User: The target is a bacterial DinB-like domain-containing protein, with this sequence: MNRPNEFEYAPDFQGYVDQVSENDIMAVLRGELDELDVLLAHVAPDKETFAYADGKWTIRQMIGHLIDGERVFGYRALCIARGEKQNLPGFDQNDYMLTAPYKHIELEDLLSELRLARLSNIAMLRSLDEEAWNRVGTANGNEITVRALAFIMGGHVRHHMNVLRERYLTNPSAA

The starting design is a 66-residue minibinder: SHPPKYTPAQMVKIRARFQRLNKKYLAIRTAWLAAPGDAKLSAELERQLAKVMAKLAKVLKKIREN

Predicted starting complex, target first:
């Protein structure tokens, strides 16, 4: 499967699509579940509530944000694949976090929820024919293809795995 | 970093132009994908795609550089 060209999504998504250089998005979506599990396998309970600076999310909140994104992007992909013509709603990630329960949910349970959401999206995407993958809809006032949404799902998780690796899981005291 | 080339009001207009051109691009692309076996229609749609893609590239450059 080809990557979406830069006109299949709003420019605000370029940073996520750029995270995915591969053409086989289904392999990327499957592989990220194991990559994330490995990345977070040994996080101590007191590290789960750590934020690297004031105003930044904890690791729990970061994984919760991935869960929210997986559900929103998956919903958009489903609706557009089914020919939905209405403008689908946007969301503000910071507003969602204000009411989210994630800081009170253990990381193991959050990772289990994310896995279930991703597996649901993988099953839905696998069922689609080529016409559905190419179908166009509108979300947050912008045109987008189902293919672009699948690459955004992969790139969004990959982006945040990089943030976790670089800002949260660095061990300066290990030296 | 440079100061922005465009005011917030100018960027609203530039982003609106992107949305209009992008909608046109994707409509033409949808028609192009649906036209296999009609070489005359496919060639016309490819010319239209090239024209709108050139306009989109210019608008995207403005958004990315601001």
């Amino acid at each position: 499967m080809n990557r979406p060209n830069e006109f299949e999504y709003a420019p605000d998504f370029q940073g996520y699509v750029d995270q995915v250089s591969e053409n086989d998005i289904m392999a990327v979506l499957r592989g990220e579940l194991d990559e994330l599990d490995v990345l977070l396998a040994h996080v101590a309970p007191d590290k789960e509530t750590f934020a690297y600076a004031d105003g930044k999310w904890t690791i729990r909140q970061m994984i919760g944000h991935l869960i929210d994104g997986e559900r929103v992007f998956g919903y958009r992909a489903l609706c557009i694949a089914r020919g939905e013509k209405q403008n689908l709603p946007g969301f503000d990630q910071n507003d969602y976090m204000l009411t989210a329960p994630y800081k009170h949910i253990e990381l193991e349970d959050l990772l289990s929820e994310l896995r279930l959401a991703r597996l649901s999206n993988i099953a839905m995407l696998r069922s689609l024919d080529e016409e559905a993958w190419n179908r166009v809809g509108t979300a947050n006032g912008n045109e987008i293809t189902v293919r672009a949404l699948a690459f955004i799902m992969g790139g969004h998780v990959r982006h945040h795995m990089n943030v976790l690796r670089e800002r949260y899981l660095t061990n300066p005291s290990a030296a | 970093s440079h100061p922005p080339k465009y005011t917030p009001a100018q960027m609203v207009k530039i982003r609106a132009r992107f949305q209009r051109l992008n909608k046109k691009y994707l409509a033409i692309r949808t028609a192009w994908l649906a036209a296999p076996g009609d070489a005359k229609l496919s060639a016309e749609l490819e010319r239209q795609l090239a024209k709108v893609m050139a306009k989109l590239a210019k608008v995207l450059k403005k958004i990315r550089e601001n």

Where on the target does it sit?

Model: Its two helices lie against a site with two parts. One is the target's N-terminal stretch from Asn5 to Gln14, a loop running into a helix, where Phe7 and Pro11 offer nonpolar surface among the acidic Glu6, Glu8 and Asp12. The other runs from Asn134 to Arg147 and includes the strand residues Val136, Asn142 and Glu143. All the structures and outcomes here are computed from models of the interface, and none is measured.

User: What's the binding verdict on Phe18Trp, in the binder's first helix?

Model: Favorable: binding is predicted to be stronger. Phe18 rests only on the target's Pro11, whereas tryptophan also reaches Ala10 and Asn142. Its larger ring system probably helps by spanning both parts of the site. This becomes the best design so far.

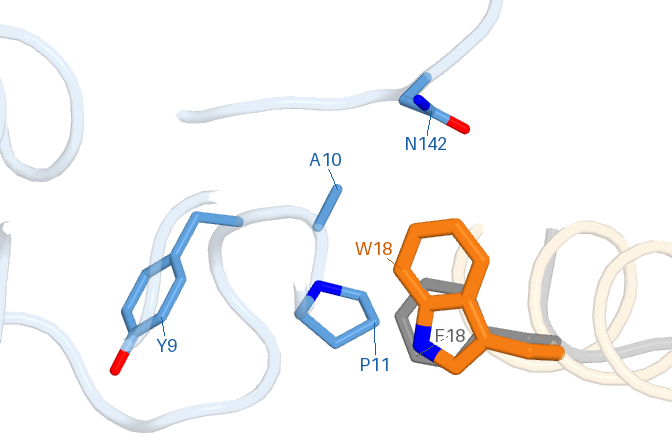
Phe18Trp beside the target's Tyr9, Ala10, Pro11 and Asn142, with the old side chain gray, the new one orange and target residues blue. Each close-up shows one of several predicted models, with close polar atoms joined by dashes; the text goes by what most predictions agree on, which may be fewer bonds.

User: Does Arg15Tyr, on the same helix, improve binding to the target?

Model: No, it's predicted to be roughly neutral. Arg15 forms a salt bridge with the target's Asp12. Tyrosine instead lies against Asp12 and hydrogen-bonds to it and to Asn142, while the binder's Gln19 loses its hydrogen bond to the target's Gly141 backbone. The gains and losses seem to cancel, and the swap is not kept.

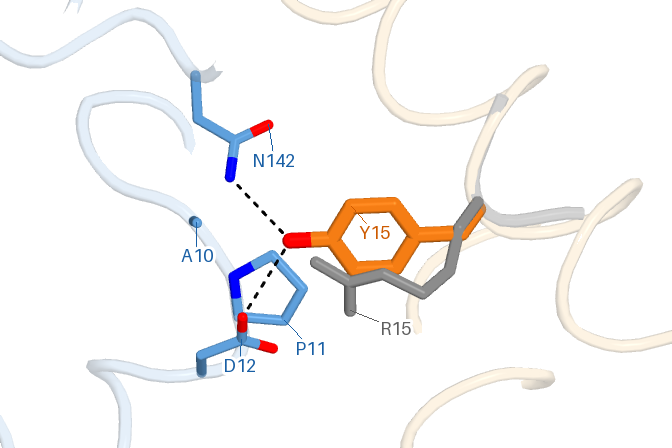
Arg15Tyr with the target's Ala10, Pro11, Asp12 and Asn142.

User: Is binding lower or higher after Arg29Ser?

Model: Much lower, by prediction. Farther along the first helix, Arg29 makes a salt bridge with the target's Glu8 and a hydrogen bond to Asn134, although it sits near the like-charged Arg147. With serine, the binder cannot be placed reliably on the target. A short, uncharged side chain presumably cannot replace those links, so arginine stays.

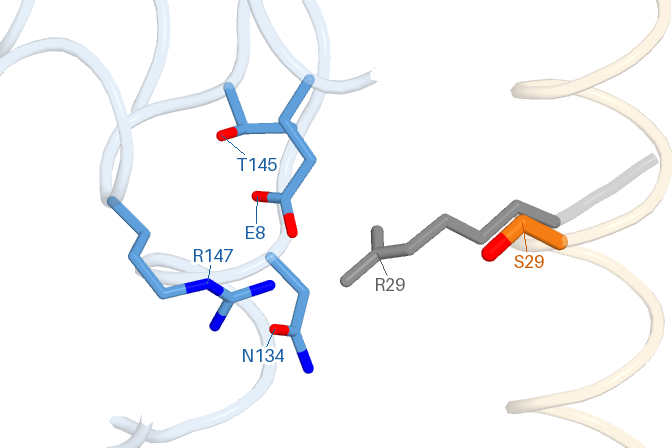
Arg29Ser with the target's Glu8, Asn134, Thr145 and Arg147.

User: Is Leu60Ala, in the second helix, harmful or helpful?

Model: Harmful, according to the prediction. Leu60 nestles against the target's Glu6, Phe7 and Pro11, while alanine only grazes Pro11. The binder's Trp18 also trades its contact with the target's Asn142 for one with Tyr9. A methyl group is probably too small to cover this largely nonpolar patch, and leucine is retained.

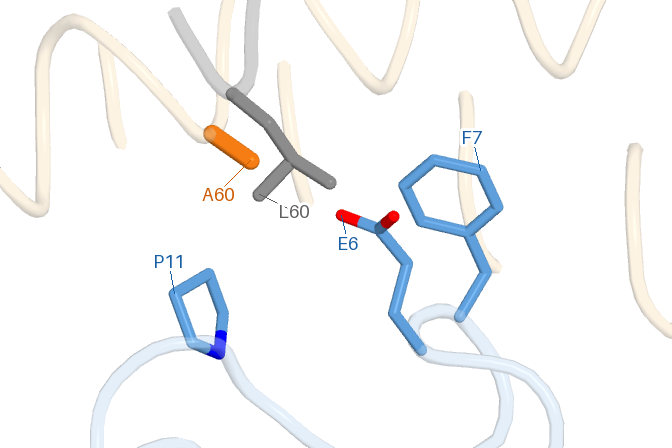
Leu60Ala with the target's Glu6, Phe7 and Pro11.

User: Comment on whether Arg15Tyr, Ala31Arg, Met53Glu and Ala57Ser together favor or disfavor binding.

Model: They favor binding in the model. Tyr15 again replaces the salt bridge to the target's Asp12 with hydrogen bonds to Asp12 and Asn142. Position 31 has no lasting contact before or after. In the second helix, Glu53 leans on the target's Phe7 as methionine does, and Ser57 brushes Glu6 and Phe7, where alanine brushes only Phe7. The binder's Asn22 loses a hydrogen bond to the Phe7 backbone.

These contacts don't clearly explain the gain, and Arg15Tyr alone is about neutral, so no single swap gets the credit. All four carry forward in the best design so far.

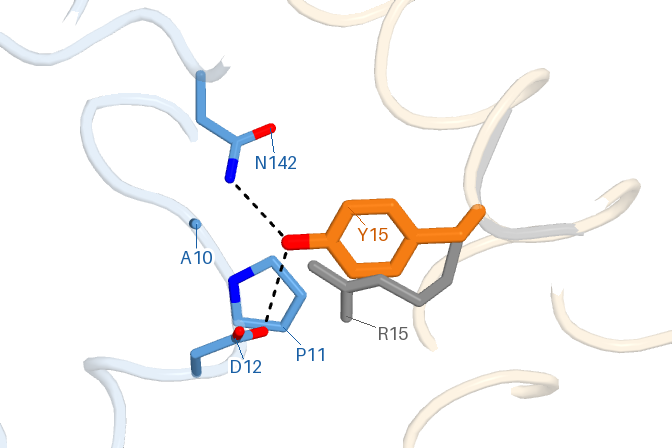
Arg15Tyr with the target's Ala10, Pro11, Asp12 and Asn142.

User: Is the variant with Trp18Ser, Gln19Gly, Arg29Leu and Leu60Phe predicted to be the better binder?

Model: No, it's predicted to be far worse, with no dependable bound arrangement. The swaps remove the ring covering the target's Ala10, Pro11 and Asn142, the amide bonding to Asn142, and the charge pairing with Glu8. They also put a bulkier group where Leu60 meets Phe7. Any of these could contribute, and glycine may weaken the helix too. None is kept.

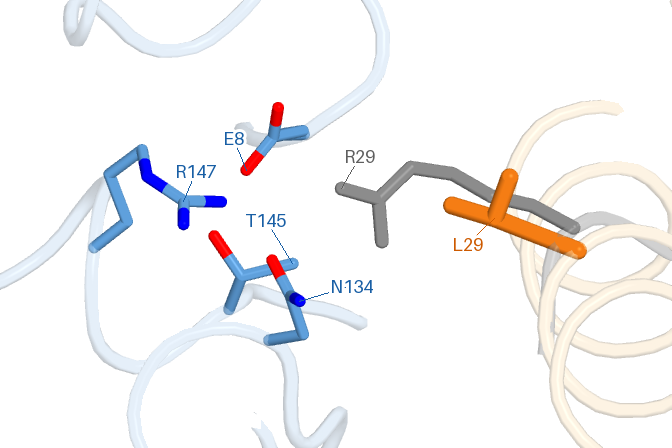
Arg29Leu, laid onto the earlier design's pose, with the target's Glu8, Asn134, Thr145 and Arg147.

User: What's the verdict on Glu53Lys?

Model: Indifferent: no real change in predicted binding. Both side chains rest against the target's Phe7. Since reversing the charge matters so little, the contact probably relies on the carbon chain that glutamate and lysine both have. Glu53 remains.

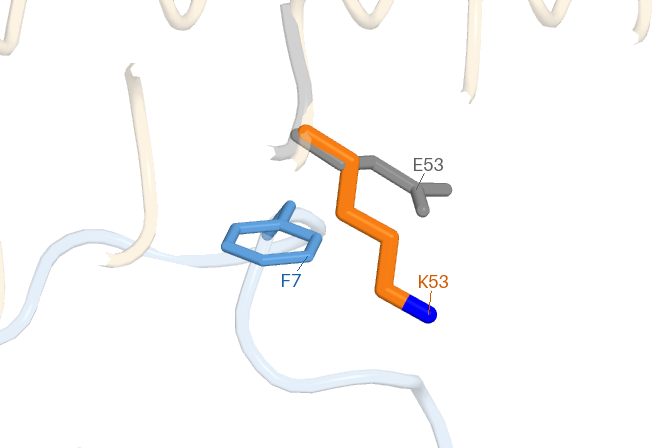
Glu53Lys beside the target's Phe7.

User: Do Lys13Ala, Tyr15Asn, Trp18Phe and Lys24Glu together improve binding?

Model: No, they make predicted binding much worse. Binder positions 13 and 24 have no persistent target contact either way. Asn15 gives up tyrosine's hydrogen bonds to the target's Asp12 and Asn142, and Phe18 keeps Pro11 but loses Ala10 and Asn142. That fits tryptophan's earlier advantage, though the loss cannot be divided among the swaps. The whole set is dropped.

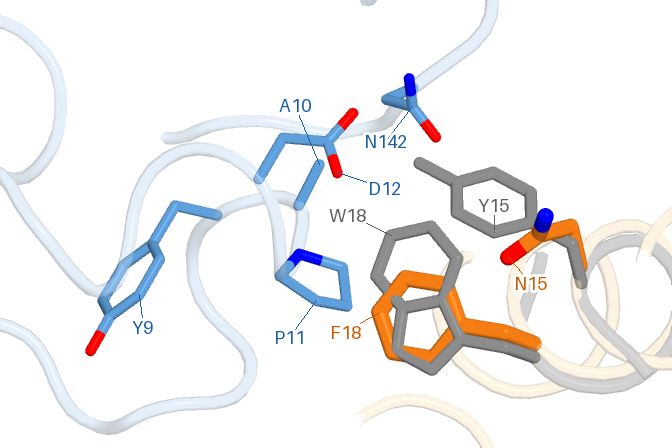
Trp18Phe and Tyr15Asn with the target's Tyr9, Ala10, Pro11, Asp12 and Asn142.

User: Is binding lower or higher after Asn22Asp?

Model: It's computed to be far lower. Asn22, midway along the first helix, only lightly touches the target's Phe7 and Glu143, yet with aspartate no convincing complex emerges. The shape is nearly the same, so the likely cause is a negative charge close to Glu143, along with the loss of a hydrogen-bond donor. The swap is discarded.

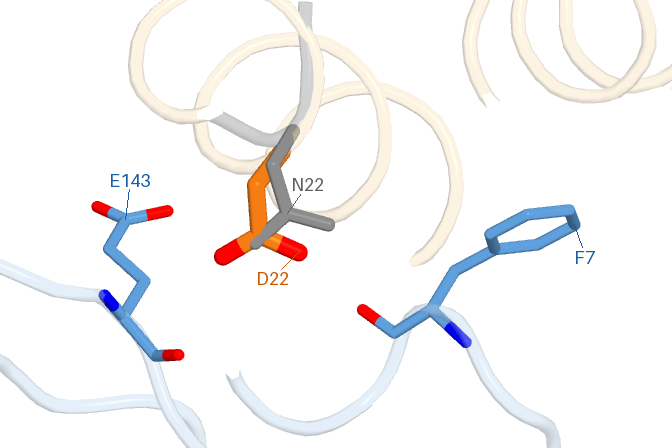
Asn22Asp, laid onto the earlier design's pose, with the target's Phe7 and Glu143.

User: Is Tyr25Met harmful or helpful?

Model: Very harmful, the model suggests. Tyr25 lies against the target's Phe7 and hydrogen-bonds to Asn5. Methionine keeps the Phe7 contact but not the hydrogen bond, and the binder's Tyr15 picks up a contact with the target's Pro11. The missing bond may matter, or a flexible chain may suit Phe7 less than an aromatic ring does. Tyr25 stays.

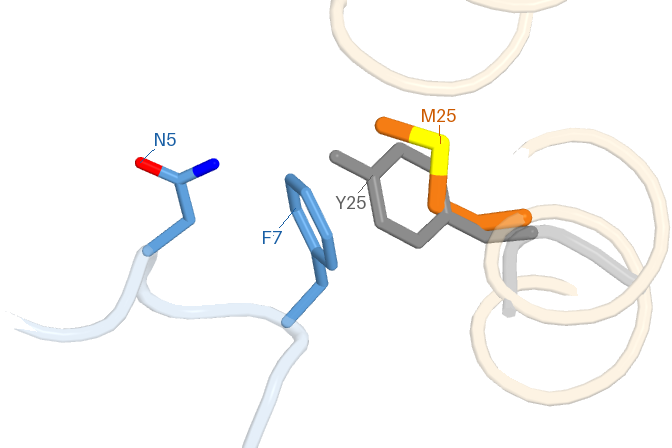
Tyr25Met with the target's Asn5 and Phe7.

User: Does Asn22Glu favor or disfavor binding?

Model: It strongly disfavors binding in the prediction. In place of asparagine's glancing contacts with the target's Phe7 and Glu143, there is no trustworthy docked structure. Acids of two lengths now give the same result, which points to charge as the problem near the target's Glu143 and Glu8. This swap is also left behind.

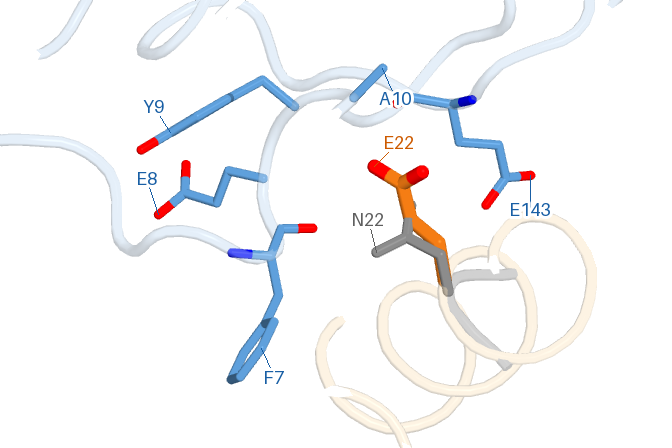
Asn22Glu, laid onto the earlier design's pose, with the target's Phe7, Glu8, Tyr9, Ala10 and Glu143.

User: Is the Leu26Lys variant predicted to be the better binder?

Model: No, it's predicted to be much worse. Leu26 sits against the target's Val136 and Glu143, and with lysine the binder's placement becomes uncertain. A positive charge might look attractive beside glutamate, but this spot seems to need nonpolar bulk against the strands, where a charged group could be costly to bury. Leucine stays.

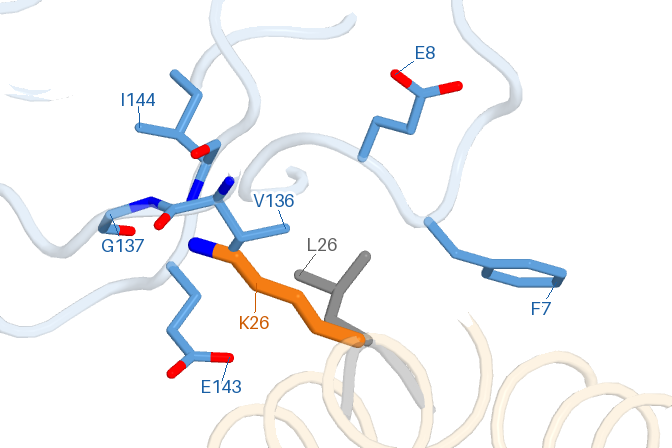
Leu26Lys, laid onto the earlier design's pose, with the target's Phe7, Glu8, Val136 and Glu143.

User: What's the binding verdict on Tyr25Lys, Arg29Lys, Thr30Ile and Glu53Gln together?

Model: Very unfavorable: predicted binding is far weaker, and the model settles on no clear complex. Before the swaps, Tyr25 engages the target's Asn5 and Phe7, Arg29 pairs with Glu8, Thr30 skims Val136 and Glu53 touches Phe7. Positions 25 and 29 are plausible culprits, given their earlier sensitivity, but this doesn't show whether lysine alone could replace Arg29. None carries forward.

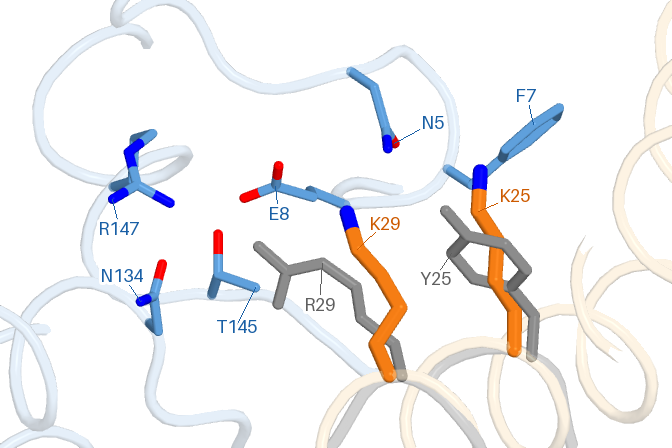
Arg29Lys and Tyr25Lys, laid onto the earlier design's pose, with the target's Asn5, Phe7, Glu8, Asn134 and Arg147.

User: Does Asn22Gln improve binding to the target?

Model: Yes, it's predicted to. Where asparagine only just reaches the target's Phe7 and Glu143, glutamine hydrogen-bonds to the backbone at both and presses against Glu143. The binder's Trp18 gains contact with the target's Tyr9, and Leu26 with Glu8, although Tyr25 loses its bond to Asn5. The extra methylene apparently lets the amide bridge the two parts of the site without the charge of the similarly sized glutamate. This is now the best design so far.

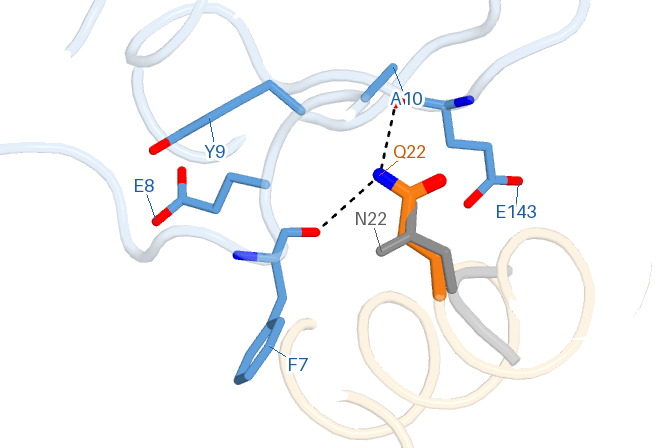
Asn22Gln with the target's Phe7, Glu8, Tyr9, Ala10 and Glu143.

User: Is binding lower or higher after Tyr25Ile?

Model: Lower, as modelled. Isoleucine still touches the target's Phe7, but its neighbors shift: the binder's Leu26 and Arg29 gain contact with Phe7, while Leu60 loses it and Leu26 leaves Glu8. Tyr25 has no Asn5 bond to lose here, so this result and the methionine one suggest that the aromatic ring itself matters. Tyrosine is retained.

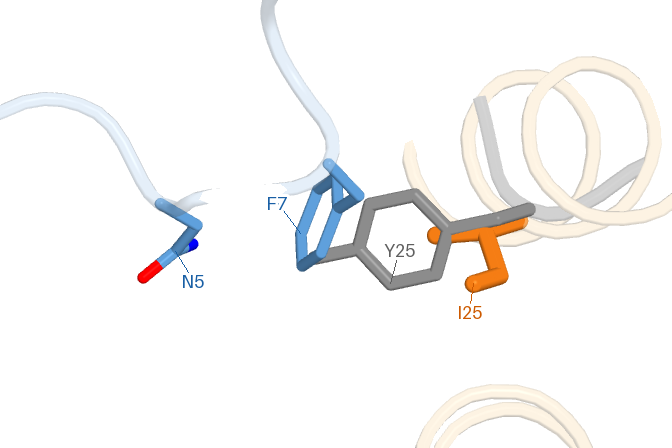
Tyr25Ile with the target's Asn5 and Phe7.

User: Are Gln22Phe, Leu26His, Leu33Met and Leu56His together harmful or helpful?

Model: They're predicted to be very harmful, leaving no credible binding geometry. Phenylalanine cannot make Gln22's backbone hydrogen bonds. Histidines put polar rings where Leu26 meets the target's Glu8, Val136 and Glu143 and where Leu56 meets Phe7, and methionine replaces the leucine against Asn134. The individual effects can't be separated, and none is kept.

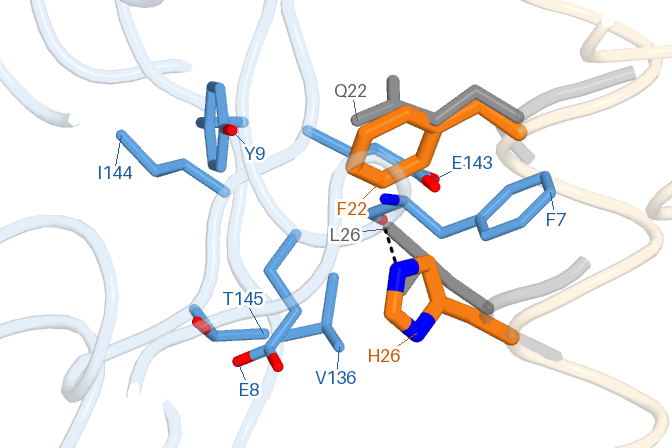
Gln22Phe and Leu26His with the target's Phe7, Glu8, Tyr9, Val136 and Glu143.

User: Which design is best overall?

Model: The one combining Arg15Tyr, Phe18Trp, Asn22Gln, Ala31Arg, Met53Glu and Ala57Ser. It has a confidently modelled interface and is predicted to bind far better than the start. Its sequence is: SHPPKYTPAQMVKIYARWQRLQKKYLAIRTRWLAAPGDAKLSAELERQLAKVEAKLSKVLKKIREN

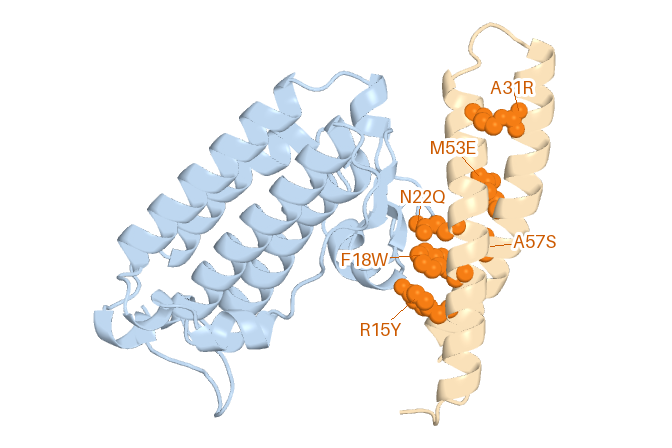
The whole final complex, with the target pale blue, the binder pale orange and the side chains that differ from the start as orange spheres.

User: So what does this target want from a binder?

Model: The predictions favor a first helix that ties the two parts of the site together. That means a large aromatic, Trp18, over the target's Pro11 and Asn142, and a long neutral amide, Gln22, reaching the backbone at Phe7 and Glu143. They also favor aromatic Tyr25 against Phe7, nonpolar Leu26 against Val136 and Glu143, and Arg29 paired with Glu8. From the second helix, Leu60 covers Phe7 and Pro11. The binder's Gln19, Lys23, Leu33, Leu56, Ile63 and Arg64 add contacts, but none is tested alone.

There is latitude at binder position 15, for arginine or tyrosine, and at 53, for either charge. The predictions argue against an acid at 22, methionine or isoleucine at 25, lysine at 26, and shrinking the side chain at 29 or 60.